# A nanobody against Chitinophaga acylphosphatase

The starting design was a 118-residue nanobody that laid its three binding loops, the CDRs, across a largely helical face of acylphosphatase from Chitinophaga.

Target sequence: MIVNKQITVKGNVQGVYFRATAKSVAQKMGIVGYVKNLPNRDVFLEIEGLPTMLEQFVAWCRVGPSLADVSELVLNNGPVKGYHSFEIER

Starting design: QVQLQESGGGLVQAGGSLRLSCAASGSISSFLLMGWYRQAPGKEREFVAAILGSGITIYADSVKGRFTISRDNAKNTVYLQMNSLKPEDTAVYYCAVVIRSDPGAKYWGQGTQVTVSS

Structure prediction before any mutation:
């Protein structure tokens, strides 16, 4: 069963390779969706995949790439959109 | 309540090796991510390495190729093998975990001192 989650990542999270690293991790885990920088300096992700893989991906987001300082995650469930790959978006 | 106990720190000469261990209370299946951070005097705590339940590993660029993270599911323990140590690696090393029941929080151990002399 594929599910959808939306994640807002807060902290010092832009300009630290968050989006590129998230794509690499997601691809290793069979997760599709997208990641983008928000104007308020947060990073937003919408992800789809197996629940067991999504929960681990959320745990990675709490840590972030080595240069990031993640202070908080805001998590929501969403309807399945049917993504076919994981992409970095503007 | 999560309890973490680090061990294996000490004094070592540059070029040497140490292996840190972190024993965690609770079922290993409840730990989505286990990892290591470090804090040098006067600096912010920084990420070193992590391992996910799936086995995927993540390393800081400064330690790639020198440090290896692993976990032993039977012992509920995460390890950090540190090779080719440099004086810049001197810090208190902290074990950290993210658990399934509270994925928005990181839980910390008490830390173990690693000192690398030149």
């Amino acid at each position: 069963m594929i599910v959808n989650k939306q994640i807002t990542v807060k902290g010092n999270v832009q300009g630290v390779y968050f989006r590129a690293t998230a794509k690499s991790v997601a691809q290793k885990m069979g997760i599709v969706g997208y990641v983008k920088n928000l104007p308020n300096r947060d990073v937003f992700l919408e992800i789809e995949g197996l629940p067991t893989m999504l929960e681990q991906f959320v745990a990675w987001c709490r840590v972030g790439p080595s240069l990031a300082d993640v202070s908080e995650l805001v998590l929501n469930n969403g309807p399945v959109k049917g993504y076919h790959s994981f992409e970095i978006e503007r | 309540q999560v309890q973490l106990q680090e061990s294996g720190g000490g004094l070592v000469q540059a070029g040497g090796s140490l292996r840190l261990s972190c024993a965690a209370s609770g079922s290993i299946s409840s730990f989505l991510l286990m990892g290591w951070y470090r804090q040098a005097p006067g600096k912010e705590r920084e990420f070193v390495a992590a391992i996910l339940g799936s086995g995927i590993t993540i390393y800081a660029d400064s330690v790639k190729g020198r440090f290896t993270i692993s976990r032993d599911n039977a012992k509920n323990t995460v390890y950090l093998q540190m090779n080719s140590l440099k004086p810049e690696d001197t810090a208190v090393y902290y074990c950290a975990v993210v658990i399934r029941s509270d994925p928005g929080a990181k839980y910390w151990g008490q830390g173990t001192q690693v000192t690398v002399s030149s």

Numbering runs sequentially along each chain. In CDR1, Leu32 and Leu33 flanked target Ala59. CDR2 reached target Lys28, Met29, Gln56 and Trp60, while CDR3 spanned target Glu55 to Arg62. Framework Phe47 rested against target Val63 and Ser66.

All structures and binding outcomes here were computed, and none was measured. Each variant was built from and compared with the running best, initially the starting design.

## The loops along the target's helices

Changing serine 54 to asparagine and valine 98 to methionine was predicted to make binding much worse. Ser54 had hydrogen-bonded to target Gln56 through both backbone and side chain, and Val98 had touched target Ala59. Larger side chains may have crowded these sites, but the variant could not be placed reliably, leaving its contacts unknown.

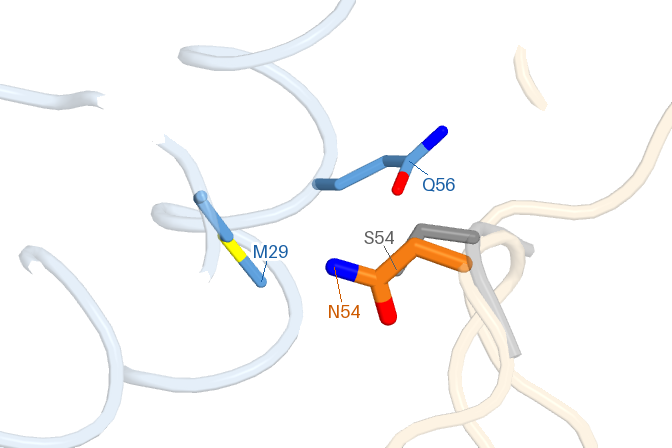
Serine 54 to asparagine near target Met29 and Gln56, with the old side chain gray, the new one orange and target residues blue. Here and below, any dashes link polar atoms that lie close in one sampled model; a bond that most other predictions lack is treated as absent in the text.

Arginine 100 to leucine, paired with lysine 106 to arginine, was expected to reduce affinity sharply. No dependable arrangement emerged, but leucine could not preserve Arg100's salt bridge to target Glu55, and arginine retained the positive charge that Lys106 had held near target Arg62.

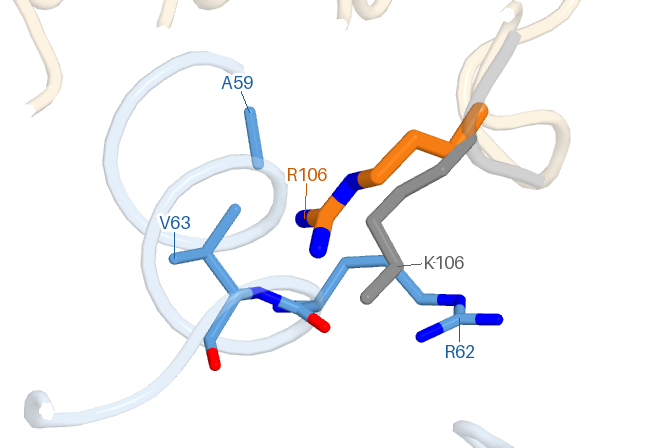
Lysine 106 to arginine, overlaid on the earlier pose, near target Arg62 and Val63.

With leucine 52 and serine 54 both changed to glutamate, the nanobody was predicted to bind far worse. Its placement was uncertain. Leu52 had lain against target Met29, a nonpolar neighbor that probably offered little compensation for burying a charge.

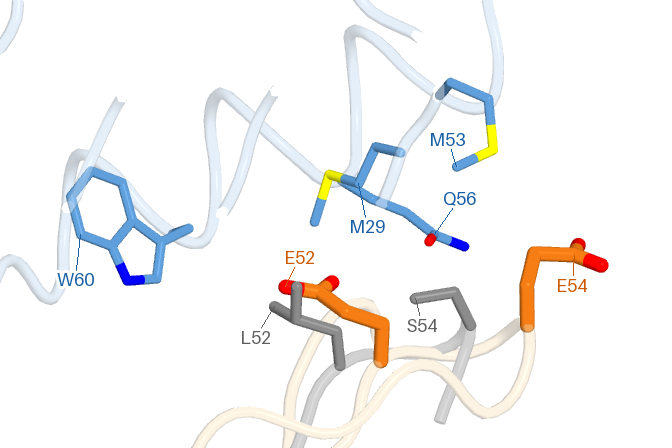
Leucine 52 and serine 54 to glutamate near target Met29, Gln56 and Trp60.

Leucine 32 to isoleucine and alanine 105 to valine greatly reduced expected affinity. Leu32 had nestled against target Glu55 and Ala59, while Ala105 had only grazed target Arg62. Both replacements branch next to the backbone and might have distorted the loops, though no trustworthy structure was available to show this.

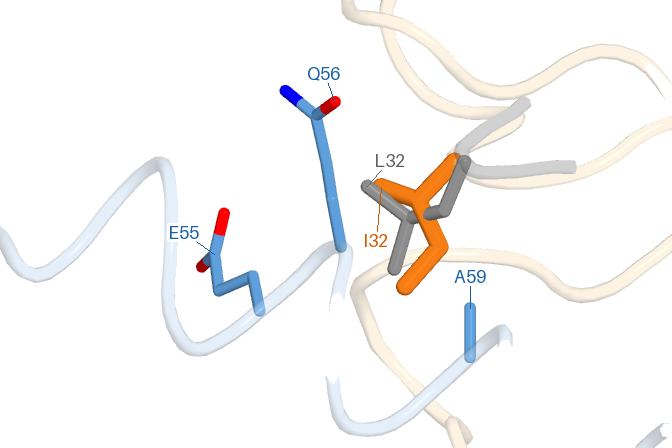
Leucine 32 to isoleucine near target Glu55 and Ala59.

A variant changing glycine 104 and lysine 106 to aspartate was predicted to bind much worse. Acids might seem suited to nearby target Arg62, yet the complex was poorly defined. Gly104's backbone had hydrogen-bonded to that arginine, and the old contacts did not clearly explain the loss.

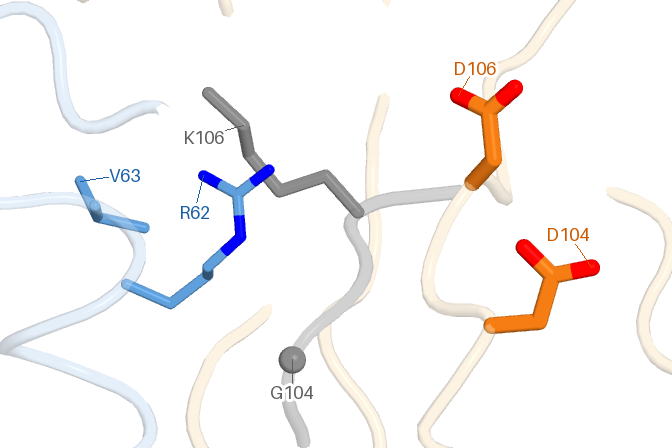
Glycine 104 and lysine 106 to aspartate, overlaid on the earlier pose, near target Arg62 and Val63.

Combining leucine 52 to asparagine with valine 98 to tryptophan was expected to reduce affinity steeply. The new contacts were uncertain. Asparagine plausibly made a poor partner for target Met29, and tryptophan may have overfilled valine's place beside target Ala59.

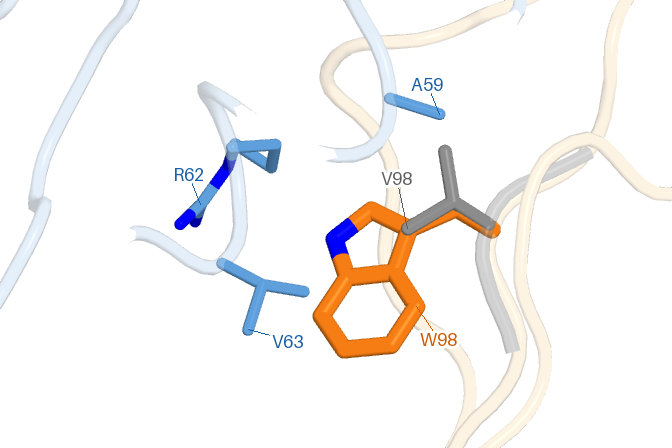
Valine 98 to tryptophan, overlaid on the earlier pose, near target Ala59, Arg62 and Val63.

After leucine 32 was changed to methionine and arginine 100 to serine, predicted binding was far worse, with no reliable placement. Both original residues had touched target Glu55. Serine, like leucine earlier, lacked the charge for the salt bridge, a possible common cause.

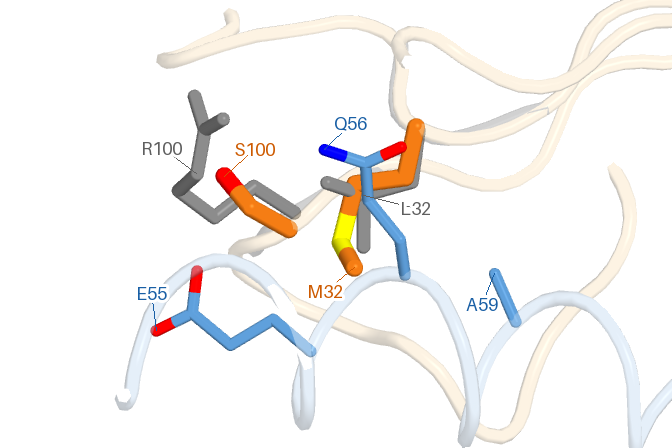
Leucine 32 to methionine and arginine 100 to serine near target Glu55 and Ala59.

Leucine 32 to tyrosine with proline 103 to isoleucine was expected to weaken binding greatly. The geometry remained unresolved. Tyrosine may have been too bulky beside target Ala59, while Pro103, which had merely brushed target Val58, Arg62, Leu73 and Leu75, may have helped shape CDR3.

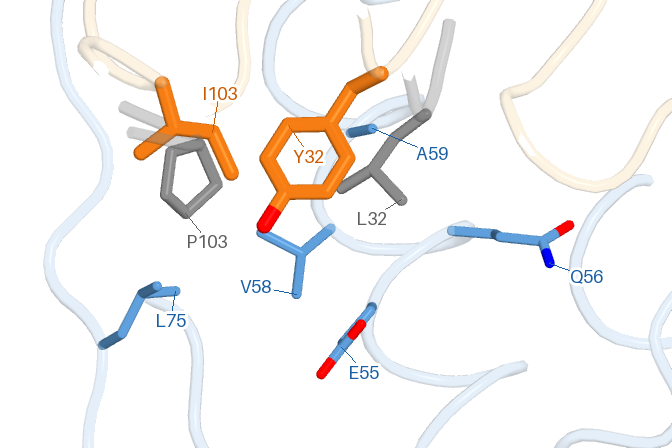
Leucine 32 to tyrosine and proline 103 to isoleucine near target Glu55, Val58, Ala59 and Leu75.

## Around target Gln56, Ala59 and Trp60

The variant carrying leucine 52 to phenylalanine and glycine 104 to alanine was predicted to bind better and became the running best. Phe52 kept leucine's contact with target Met29 and extended to target Gln56 and Trp60, suggesting that its ring covered this partly nonpolar surface more fully. Ala104 only skimmed target Arg62, losing glycine's backbone hydrogen bond.

Elsewhere, framework Tyr37 met target Val63 and hydrogen-bonded to the backbone of target Gly64. Binder Phe47 left target Val63 but gained a backbone hydrogen bond to target Ser66. Binder Gly53 lost its bond to target Gln56, and the charge of binder Lys106 no longer sat close to that of target Arg62. Neither change could be credited alone.

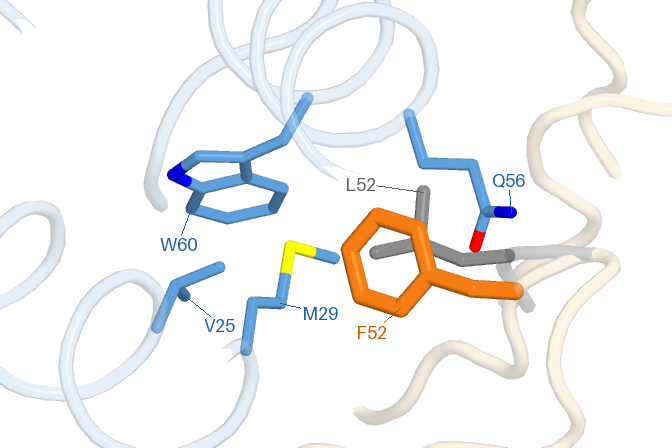
Leucine 52 to phenylalanine near target Met29, Gln56 and Trp60.

On this background, leucine 32 to phenylalanine and threonine 57 to aspartate sharply reduced expected affinity. Without a credible arrangement, the cause stayed open: the ring might have crowded target Ala59, or aspartate might have disturbed Thr57's backbone hydrogen bond to target Lys28.

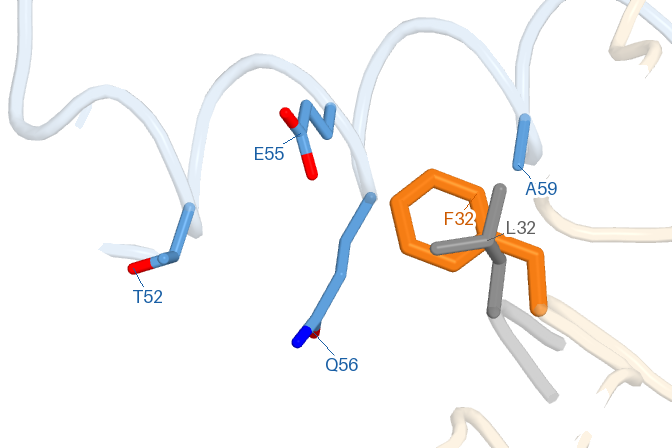
Leucine 32 to phenylalanine near target Glu55, Gln56 and Ala59.

Leucine 32 to proline, together with valine 98 to serine, gave much worse predicted binding and an uncertain fit. Both old side chains had covered target Ala59. Proline may have bent CDR1, and serine offered less nonpolar surface.

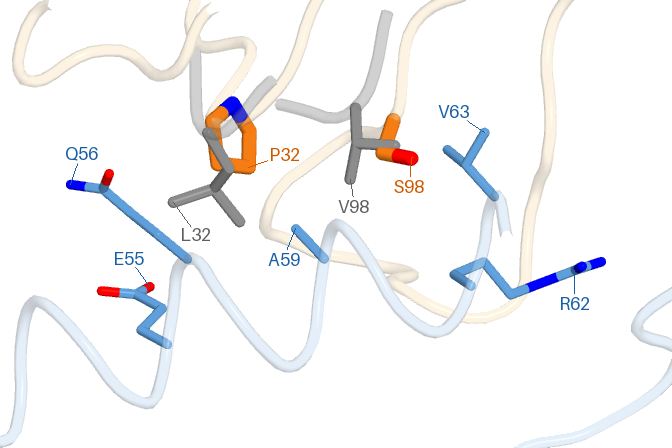
Leucine 32 to proline and valine 98 to serine near target Glu55, Ala59 and Val63.

Changing leucine 33 to phenylalanine and glycine 53 to serine was expected to enhance affinity greatly, and both changes joined the running best. Phe33 touched target Ala59, Trp60 and Val63, as leucine had in the preceding best, but perhaps filled the space more snugly. Ser53 hydrogen-bonded to target Gln56, which glycine had scarcely reached. Either change, or both, could have driven the gain.

Binder Arg45 also formed a hydrogen bond with target Leu67, backbone to backbone, while binder Val98 reached target Arg62 and binder Trp108 met target Val63. Binder Ser54 and Ile58 lost contact with target Met53 and Val25, respectively.

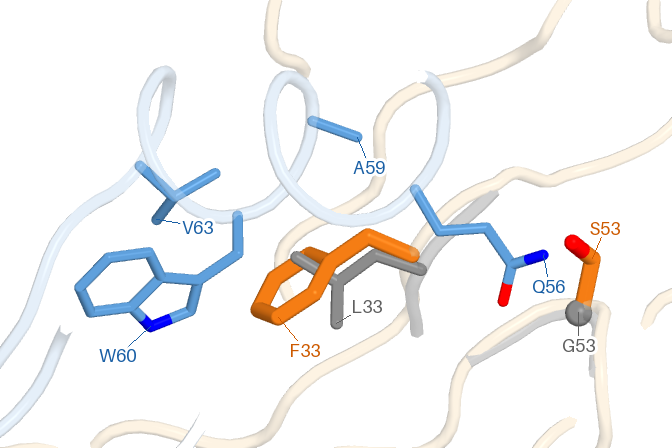
Leucine 33 to phenylalanine and glycine 53 to serine near target Gln56, Ala59, Trp60 and Val63.

With phenylalanine 33 changed to valine and alanine 104 to isoleucine, the design was predicted to bind far worse. Val33 kept target Ala59 but fell short of target Trp60 and Val63, a likely contributor. The binder's Arg45 and Trp108 contacts disappeared, as did Lys106's hydrogen bond to target Val70. New contacts, including Ile104's backbone bond to target Arg62 and binder Ile58 against target Val25 and Trp60, did not compensate.

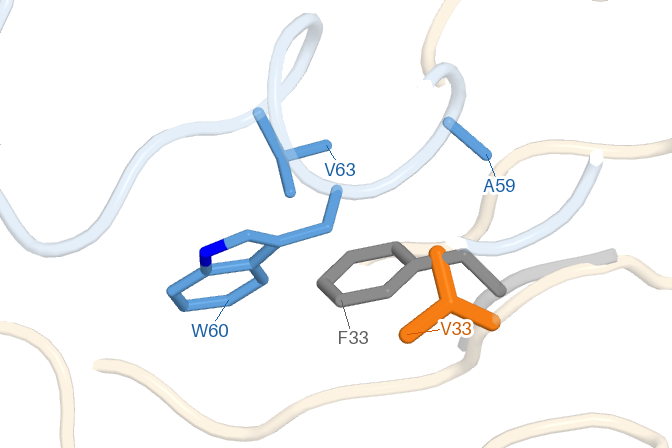
Phenylalanine 33 to valine near target Ala59, Trp60 and Val63.

Leucine 32 to phenylalanine with phenylalanine 33 to tryptophan caused a large drop in expected affinity. No convincing complex resulted. Enlarging both neighbors of target Ala59 may have exceeded the room along the helix.

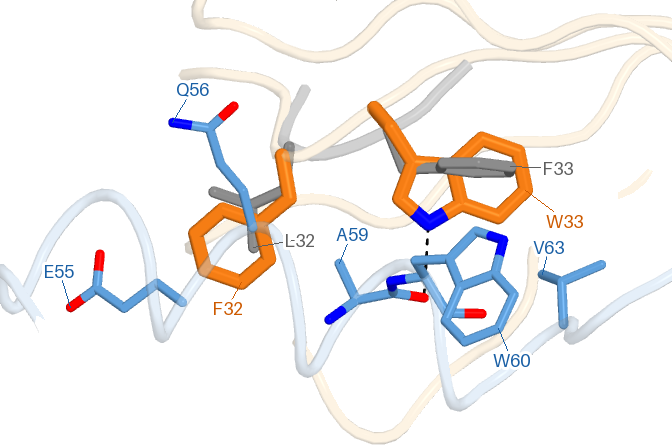
Leucine 32 to phenylalanine and phenylalanine 33 to tryptophan near target Glu55, Ala59, Trp60 and Val63.

## The flanks near target Met29 and Arg62

Pairing serine 54 to aspartate with isoleucine 56 to phenylalanine made predicted binding much worse and left the placement doubtful. Aspartate lacked the hydroxyl that had bonded to target Gln56, and a rigid ring may have fitted poorly where Ile56 had met target Lys28, Met29 and Met53.

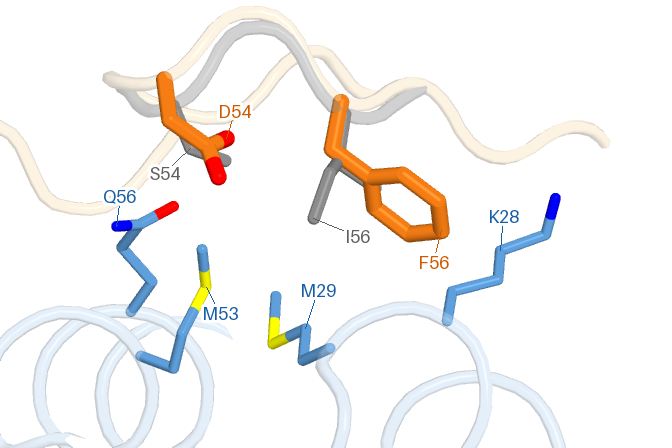
Serine 54 to aspartate and isoleucine 56 to phenylalanine, overlaid on the earlier pose, near target Lys28, Met29, Met53 and Gln56.

Leucine 32 to threonine and lysine 106 to tyrosine were together expected to reduce affinity severely. Lys106 had lain along target Arg62 and Val63, hydrogen-bonding to the backbones of target Arg62 and Val70. Although the new contacts were undetermined, tyrosine probably could not mimic that flexible donor, and threonine offered less cover for target Ala59.

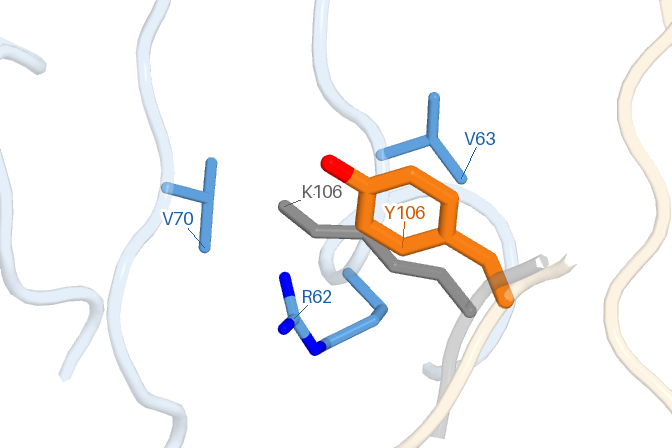
Lysine 106 to tyrosine near target Arg62, Val63 and Val70.

## The whole interface

The overall best design carried leucine 33 to phenylalanine, leucine 52 to phenylalanine, glycine 53 to serine and glycine 104 to alanine. It was predicted to bind far better than the start, with a confidently modelled interface.

Final design: QVQLQESGGGLVQAGGSLRLSCAASGSISSFLFMGWYRQAPGKEREFVAAIFSSGITIYADSVKGRFTISRDNAKNTVYLQMNSLKPEDTAVYYCAVVIRSDPAAKYWGQGTQVTVSS

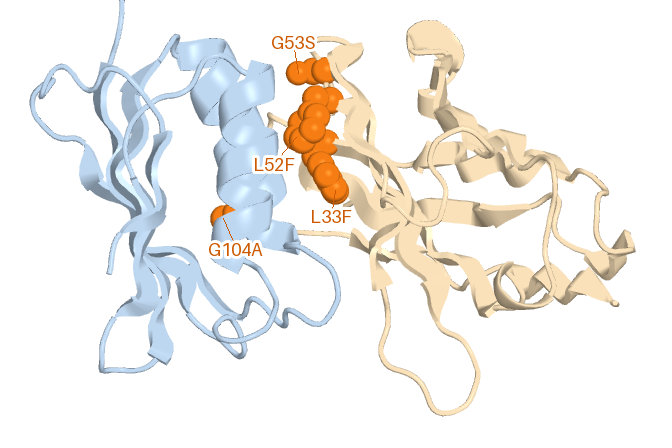
The final complex, with the target pale blue, the binder pale orange and side chains differing from the start as orange spheres.

The predictions favored phenylalanines at binder positions 33 and 52 over the nonpolar patch of target Met29, Ala59, Trp60 and Val63, supported by binder Leu32, Ile56, Val98 and the framework aromatics. Around this patch they favored small hydroxyl side chains at 53 and 54 for target Gln56, arginine at 100 for target Glu55, and lysine at 106 for the target's backbone.

Because changes came in pairs, these individual preferences remained inferences. With that caution, the predictions argued against replacing binder Leu32 or Val98, removing Arg100's charge, adding acids to CDR2 or CDR3, or making position 33 as small as valine or as large as tryptophan.